Researcher: The binder covers a largely helical face, with adjoining loops and strands, on a BolA family transcriptional regulator from a Planctomycetota bacterium. It is an antibody Fv, numbered sequentially along each chain.

Target: MENQDIAKIITDAISGASCEVTDLTGTADHWGVKVVWSGFAELPLIQQHKKVMEAVRPYMTDGTNEIHAVQISTFSEND

Starting design: VH: QVQLQQSGPEDVKPGASVKISCKASGYSISFFGYFWNWVKQSPGKGLEWLAHIYDDDYINYNPSLKSRATLTVDKSSSTVYLELRSLTSEDSSVYYCAREAQYPPDETIAYWGQGTTVTVSS VL: DIVMTQTPSSLPVSLGDQASISCRSSQSLVDIDGNTYLEWYLQKPGQSPKLLIYKASNRASGVPDRFSGSGSGTDFTLKISRVEAEDLGIYYCFQDYSVPLTFGAGTKLELK

Backbone model:
């Protein structure tokens, strides 16, 4: 998978979100994601993370196994 | 299916520490993007959520633990640990580990260990 | 902290009765997508808790259809249409919406 594939998965699942993706290890299976979405302002931090994880879960070990690890950061607005 | 196996019972003195293990088996767990939870049940009482951990050290603790607990994970063995320090008789309980389900339902506590009894007595 | 209040604390029944258990949360458990983060667990004597209902109304795999969950927002109900002996034990509601995660105090379903 490529950076843009990861970002598309997340932005397709969270309408109106933007996503920055980093290949943390250079192996295209361990990703850092920064997700910005105004709707996060209405959610506790745990639900913000769960919403992102729900989007990627089908591609992790229990699904296609294309994503091995994800580090998630969530924001309600751009810094 | 995921099965959770916890370490055996502990009999300790007040002021001691314990470290309880919870080992997952069944599927490969090379990814740890699931919440692993610890839940306490005192004799004849209800359930109390203690803490959870994501695979990458994203950890939340119930404030009731007053910083006496540490969760750690050994990814190579799919094992989560709960360490409790400065034990008192009020810590005498059964401690359960529990993990989120993989497919519907997602993000629900669906796999439970058998429980670990901790007895703190003077 | 979100307080989960269950009623009744004890529910005596005869086999074949309908049973109804109430759970109220001190805050809404609904997210922006309309998902409700309320779960029901059954703990039978000598066993670990087992998930019955997630997202307020969905039965977990293998749970008989005599169990149904309903409610939204802050008021939730678990119903058992025809109580069987295997249904006896302690029922807990649980919120998975905000840390610290919290259980209700439990409702003991027991024979009269």

Modeller: All structures and binding outcomes here are computed, and would need experiments to confirm them. Binder residues are marked heavy or light, and all others are the target's.

Researcher: Could light p.Tyr97Gln with p.Ser98Asn tighten the hold?

Modeller: No, the predicted hold is looser. Originally both residues rest on Pro44, and light Tyr97 also lies against Gln47, hydrogen-bonding to it through the backbone. The mutant has no reliable pose, so the lost ring is only a suspect.

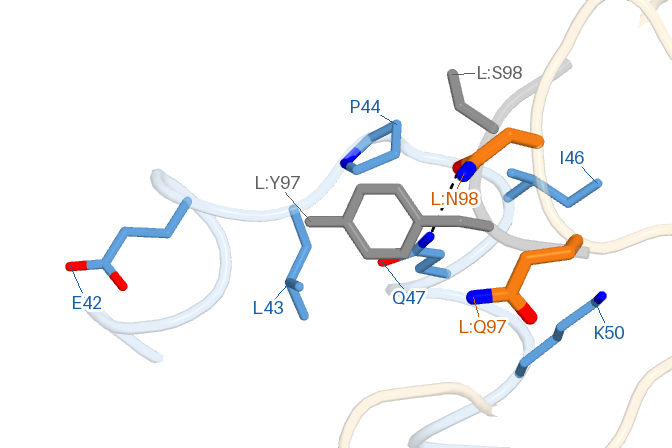
Light p.Tyr97Gln and p.Ser98Asn near Pro44 and Gln47, with old side chains gray, new ones orange and target residues blue. Here and below, any dashes link polar atoms that lie close in one sampled model; the text follows the consensus of the predictions, so the two can differ.

Researcher: Is heavy p.His52Thr with light p.Tyr97Asn a gain or a loss?

Modeller: Seemingly a large loss, with no dependable pose. The swaps shrink the side chains covering Ile46 and Pro44, which may leave that nonpolar patch exposed.

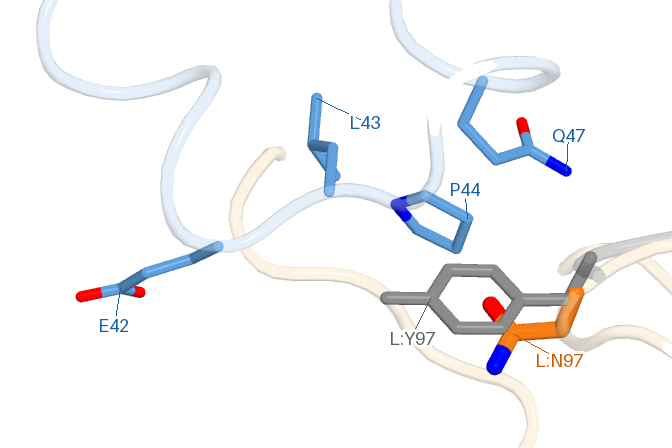
Light p.Tyr97Asn near Pro44 and Gln47.

Researcher: Describe how heavy p.Tyr58Arg with light p.Leu101Phe binds.

Modeller: More weakly than the working design, by prediction, and its placement is uncertain. Heavy Tyr58 lies on Leu45 and His49, where a flexible cation may fit poorly. Light Leu101 only grazes Ile46, but a bulkier ring could crowd it.

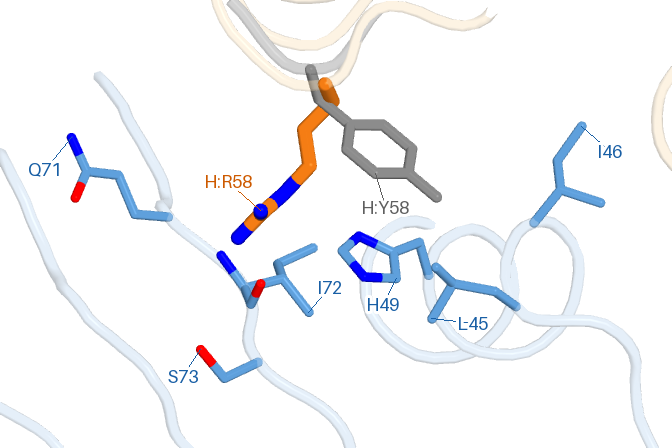
Heavy p.Tyr58Arg near Leu45 and His49, overlaid on the earlier pose.

Researcher: Give me a call on heavy p.Tyr34Phe with p.Tyr54Leu.

Modeller: Indifferent; predicted binding is flat. Heavy Phe34 keeps Arg57 but loses the contact and hydrogen bond with Asp62, which seem dispensable here. Heavy Leu54 brushes His49, much as the tyrosine does.

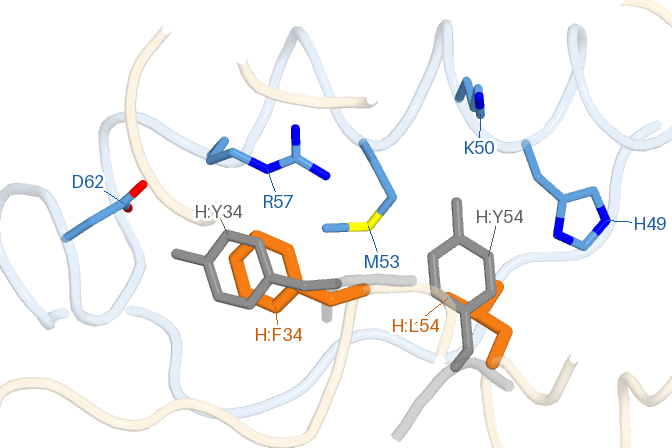
Heavy p.Tyr34Phe and p.Tyr54Leu near Arg57, Asp62 and His49.

Researcher: Could light p.Ile32Val, p.Tyr37Val and p.Val99Met strengthen the grip?

Modeller: No, the modelled grip stays similar. Light Val32 shifts from Trp37 to Leu43, and the other two loosen on Gln47 and Ile46. Light Leu101 settles onto Ile46, perhaps compensating.

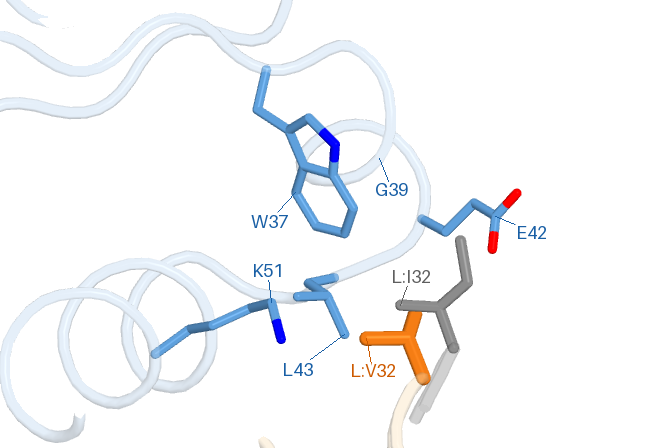
Light p.Ile32Val near Trp37 and Leu43.

Researcher: Gain or loss for heavy p.Phe35Pro and p.Asp56Glu with light p.Leu101Lys?

Modeller: A predicted loss, without a trustworthy pose. Proline removes the ring lying on Ile46 and Lys50, and lysine puts charge near Ile46; either might hurt. Heavy Asp56 has no lasting contact to lose.

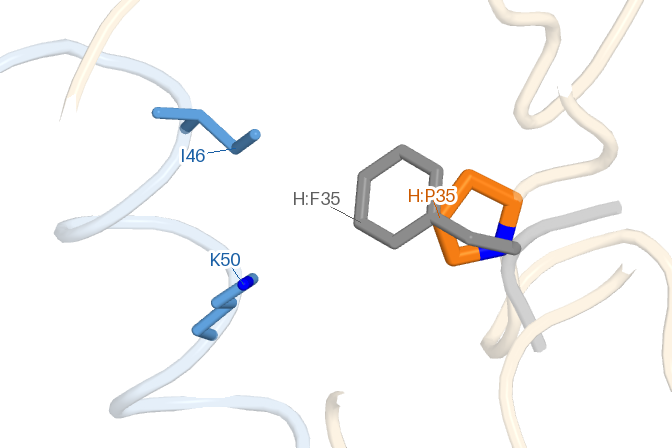
Heavy p.Phe35Pro near Ile46 and Lys50.

Researcher: How does heavy p.Tyr34Phe with light p.Asp31Asn compare?

Modeller: It is expected to bind more weakly, and its pose is unresolved. The heavy swap is tolerated in the earlier pairing, so suspicion falls on light Asn31 or the combination. Light Asp31 only skims Leu43, so contacts don't explain it.

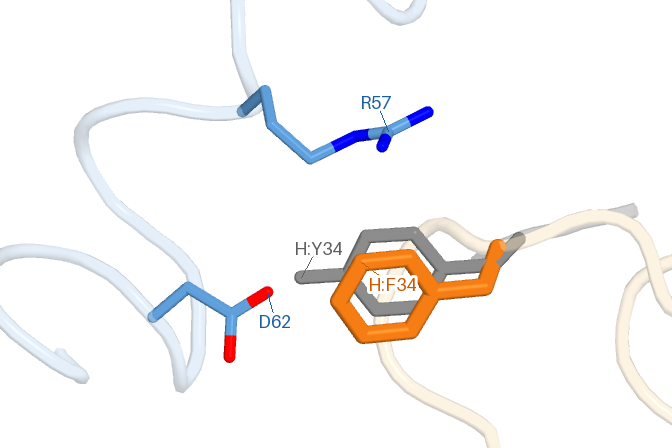
Heavy p.Tyr34Phe near Arg57 and Asp62, overlaid on the earlier pose.

Researcher: Keep, cut or indifferent on light p.Tyr97Phe with p.Ser98Glu?

Modeller: Indifferent; computed binding is level. Both retain their contacts at Pro44 and Gln47, though the heavy chain loses some at Arg57 and Asp62. Alongside the glutamine and asparagine mutants, this suggests light 97 needs its ring more than its hydroxyl.

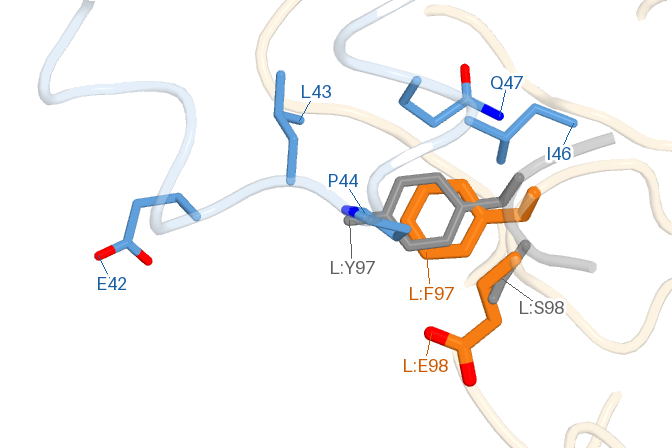
Light p.Tyr97Phe and p.Ser98Glu near Pro44 and Gln47.

Researcher: Could light p.Asp33Phe with p.Tyr37His give a tighter hold?

Modeller: Yes, a far tighter predicted hold, and this becomes the working design. Light 33 trades a salt bridge with Lys51 for packing against Trp37, Leu43 and Lys51, while light His37 makes only faint contact with Gln47. Burying nonpolar surface plausibly outweighs an exposed charge pair, though neither swap is tested alone.

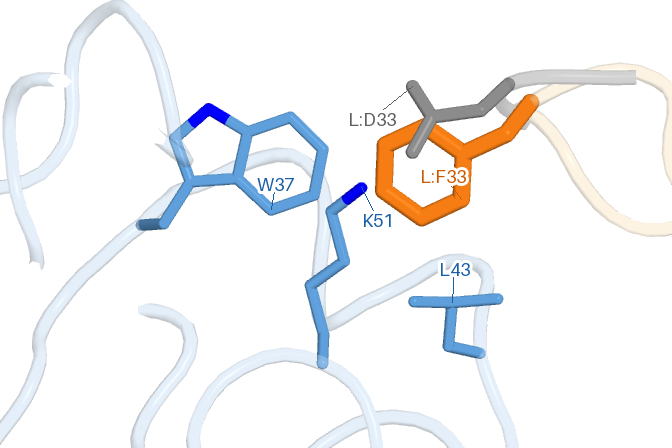
Light p.Asp33Phe near Trp37, Leu43 and Lys51.

Researcher: Is heavy p.His52Pro with light p.Ile32Thr a gain or a loss?

Modeller: Seemingly a large loss. Heavy Pro52 leaves Ile46, and heavy Tyr58 slips off Leu45. Light Ile32 now spans Trp37, Gly39, Glu42 and Leu43, but threonine keeps only Glu42. Both nonpolar patches lose cover, which probably explains it.

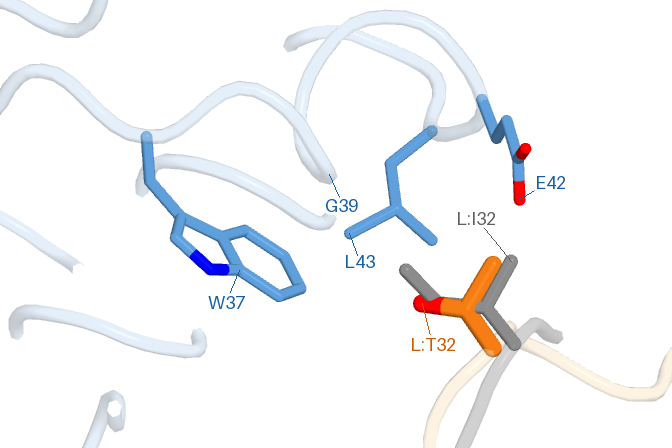
Light p.Ile32Thr near Trp37, Gly39, Glu42 and Leu43.

Researcher: Describe the binding of heavy p.Phe32Arg with light p.Phe33Ile.

Modeller: Far weaker than the working design in the prediction, with no settled pose. One ring leaves Ala69, and the other leaves Trp37, Leu43 and Lys51. Either could matter; hydrophobicity alone may not suffice at light 33.

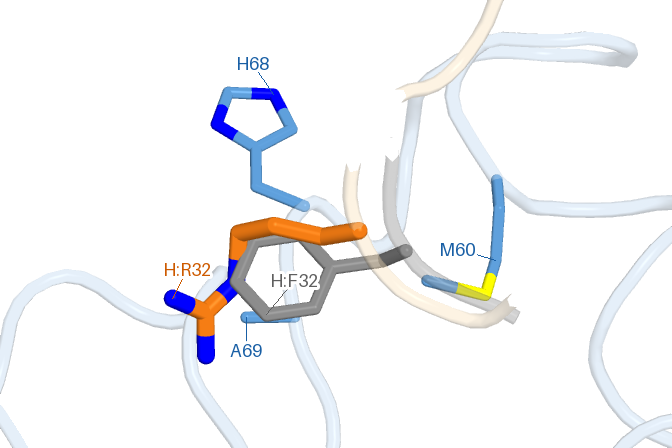
Heavy p.Phe32Arg near Met60, His68 and Ala69.

Researcher: Your call on heavy p.Gly33Gln with p.Tyr54Phe?

Modeller: Keep both in the working design; predicted binding improves. Heavy Gln33 retains glycine's backbone bond to Arg57, adds packing on Met60 and His68, and hydrogen-bonds to Thr61 and the His68 backbone. Heavy Phe54 stays on His49 and Met53, giving up Ile72 and a hydrogen bond to His49. The amide's new reach is the likelier cause.

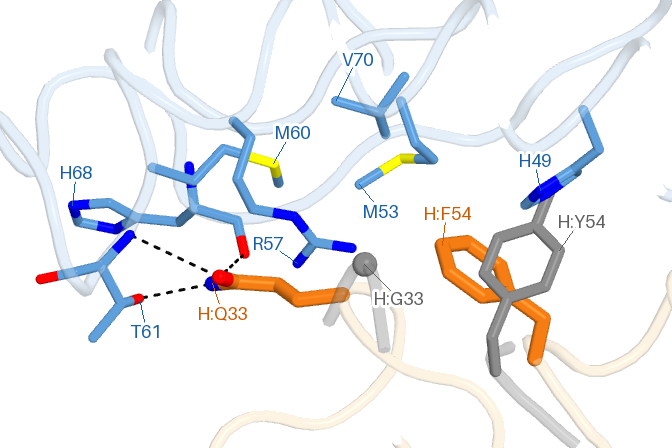
Heavy p.Gly33Gln and p.Tyr54Phe near His49, Met53, Met60, Thr61 and His68.

Researcher: Could heavy p.Tyr34Gly with light p.Ile32Met and p.Phe33His tighten things?

Modeller: No, the predicted hold is far looser, and no convincing pose emerges. Glycine strips away the ring meeting Arg57 and Asp62, while the light swaps alter both residues covering Trp37 and Leu43. The blame can't be divided.

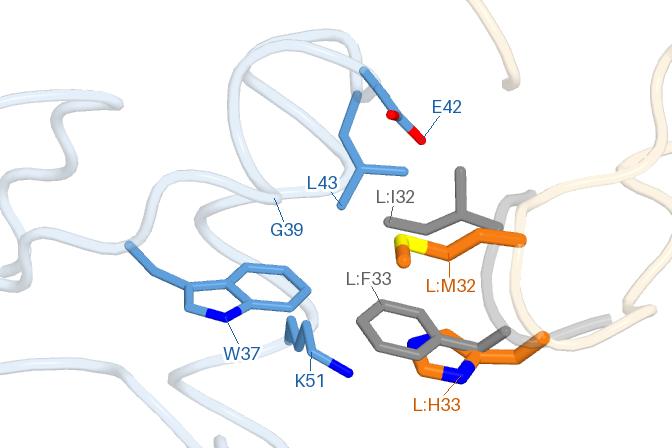
Light p.Ile32Met and p.Phe33His near Trp37, Leu43 and Lys51.

Researcher: Gain or loss for heavy p.Phe54Ile with light p.His37Phe?

Modeller: A modelled loss. Heavy Ile54 keeps His49 but loses Met53. Light His37 hydrogen-bonds to Gln47 in the working design, which phenylalanine cannot do. Both positions accept aliphatic residues in earlier mutants, so their importance may depend on their surroundings.

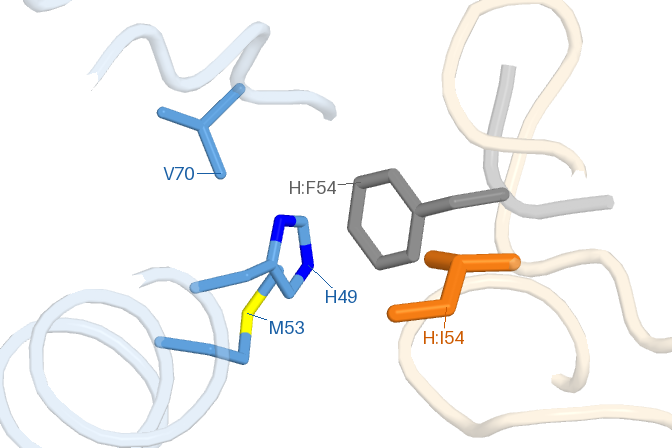
Heavy p.Phe54Ile near His49 and Met53.

Researcher: How does heavy p.Ser28Trp with p.His52Glu bind?

Modeller: Far more weakly, by prediction. Tryptophan forfeits serine's hydrogen bond to Asp62 and hardly reaches Thr61. Heavy Glu52 still meets Ile46, but a charge against that hydrocarbon is probably costly, and heavy Phe35 and Phe54 both lose His49.

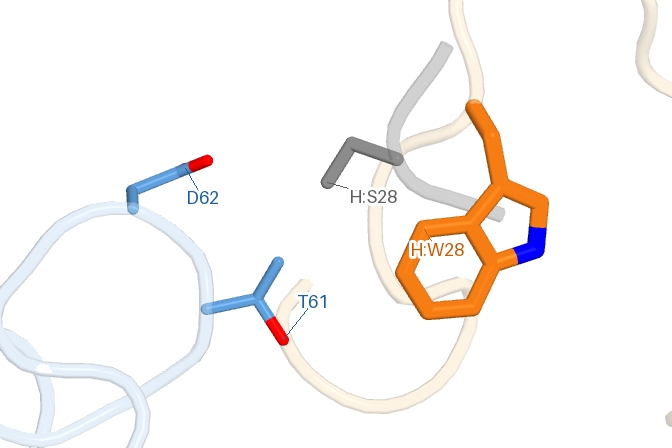
Heavy p.Ser28Trp near Thr61 and Asp62.

Researcher: What is the call on heavy p.Ser30Asn, p.Tyr58Phe and p.Gln102Trp?

Modeller: Keep all three in the working design; computed binding improves. Heavy Trp102 spreads over Arg57, Pro58, Asp62 and Gly63, where glutamine meets only Asp62. Heavy 30 switches its hydrogen bond from Thr61 to the His68 backbone, heavy Gln33 now bonds to the Val70 backbone, and heavy Phe58 keeps Leu45 and His49. The broad indole may contribute most, but it isn't isolated.

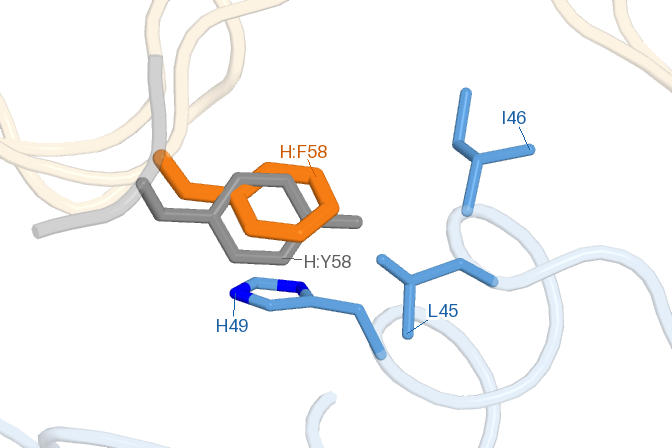
Heavy p.Tyr58Phe near Leu45 and His49.

Researcher: Could heavy p.Gln33Ala with light p.Ile32Tyr improve the hold?

Modeller: No, it is predicted to be far looser. Heavy Ala33 keeps Arg57 and Met60 but loses Ala69 and the Val70 bond. Light Tyr32 retains its neighbours except Gly39. This again hints that glutamine's reach matters, though the tyrosine may share the blame.

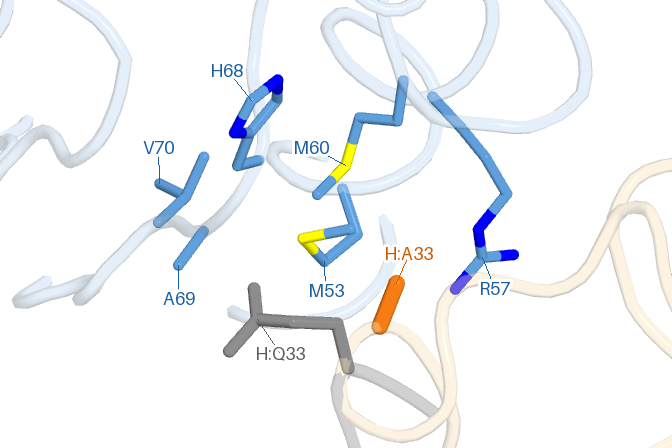
Heavy p.Gln33Ala near Met60, Ala69 and Val70.

Researcher: Which design comes out best overall?

Modeller: The one with light Phe33 and His37 and heavy Asn30, Gln33, Phe54, Phe58 and Trp102. It has a confidently modelled interface and far better predicted binding than the start.

Final design: VH: QVQLQQSGPEDVKPGASVKISCKASGYSINFFQYFWNWVKQSPGKGLEWLAHIFDDDFINYNPSLKSRATLTVDKSSSTVYLELRSLTSEDSSVYYCAREAWYPPDETIAYWGQGTTVTVSS VL: DIVMTQTPSSLPVSLGDQASISCRSSQSLVDIFGNTHLEWYLQKPGQSPKLLIYKASNRASGVPDRFSGSGSGTDFTLKISRVEAEDLGIYYCFQDYSVPLTFGAGTKLELK

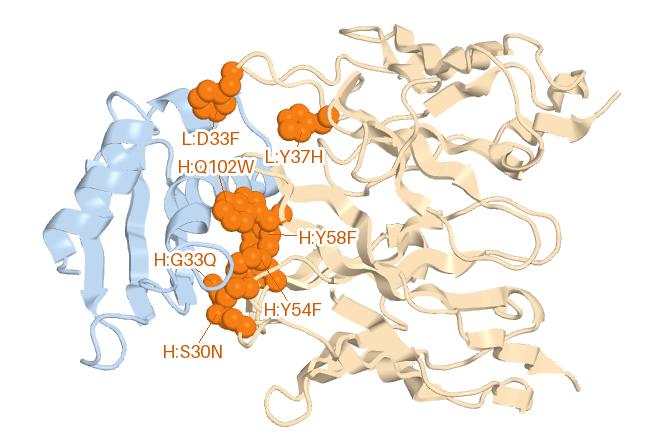
The whole final complex, with the target pale blue, the binder pale orange and side chains that differ from the start as orange spheres.

Researcher: What does this target want from a binder?

Modeller: The predictions favor broad nonpolar cover with well-placed hydrogen bonds. That means an aliphatic light 32 and phenylalanine at light 33 around Trp37, a ring at light 97 on Pro44, and light His37 bonding to Gln47. Along the helix from Leu45 to Met53, they favor rings at heavy 35, 52, 54 and 58. Around Arg57 and the following loop, they favor aromatics at heavy 34 and 102, with amides at heavy 30 and 33 reaching the target backbone.

Mutants that put charge or proline on the Leu45 and Ile46 patch, or remove the rings at heavy 34 or light 97, fare poorly, while tyrosine hydroxyls often look expendable. Since the swaps all come in groups, each single-position preference remains an inference.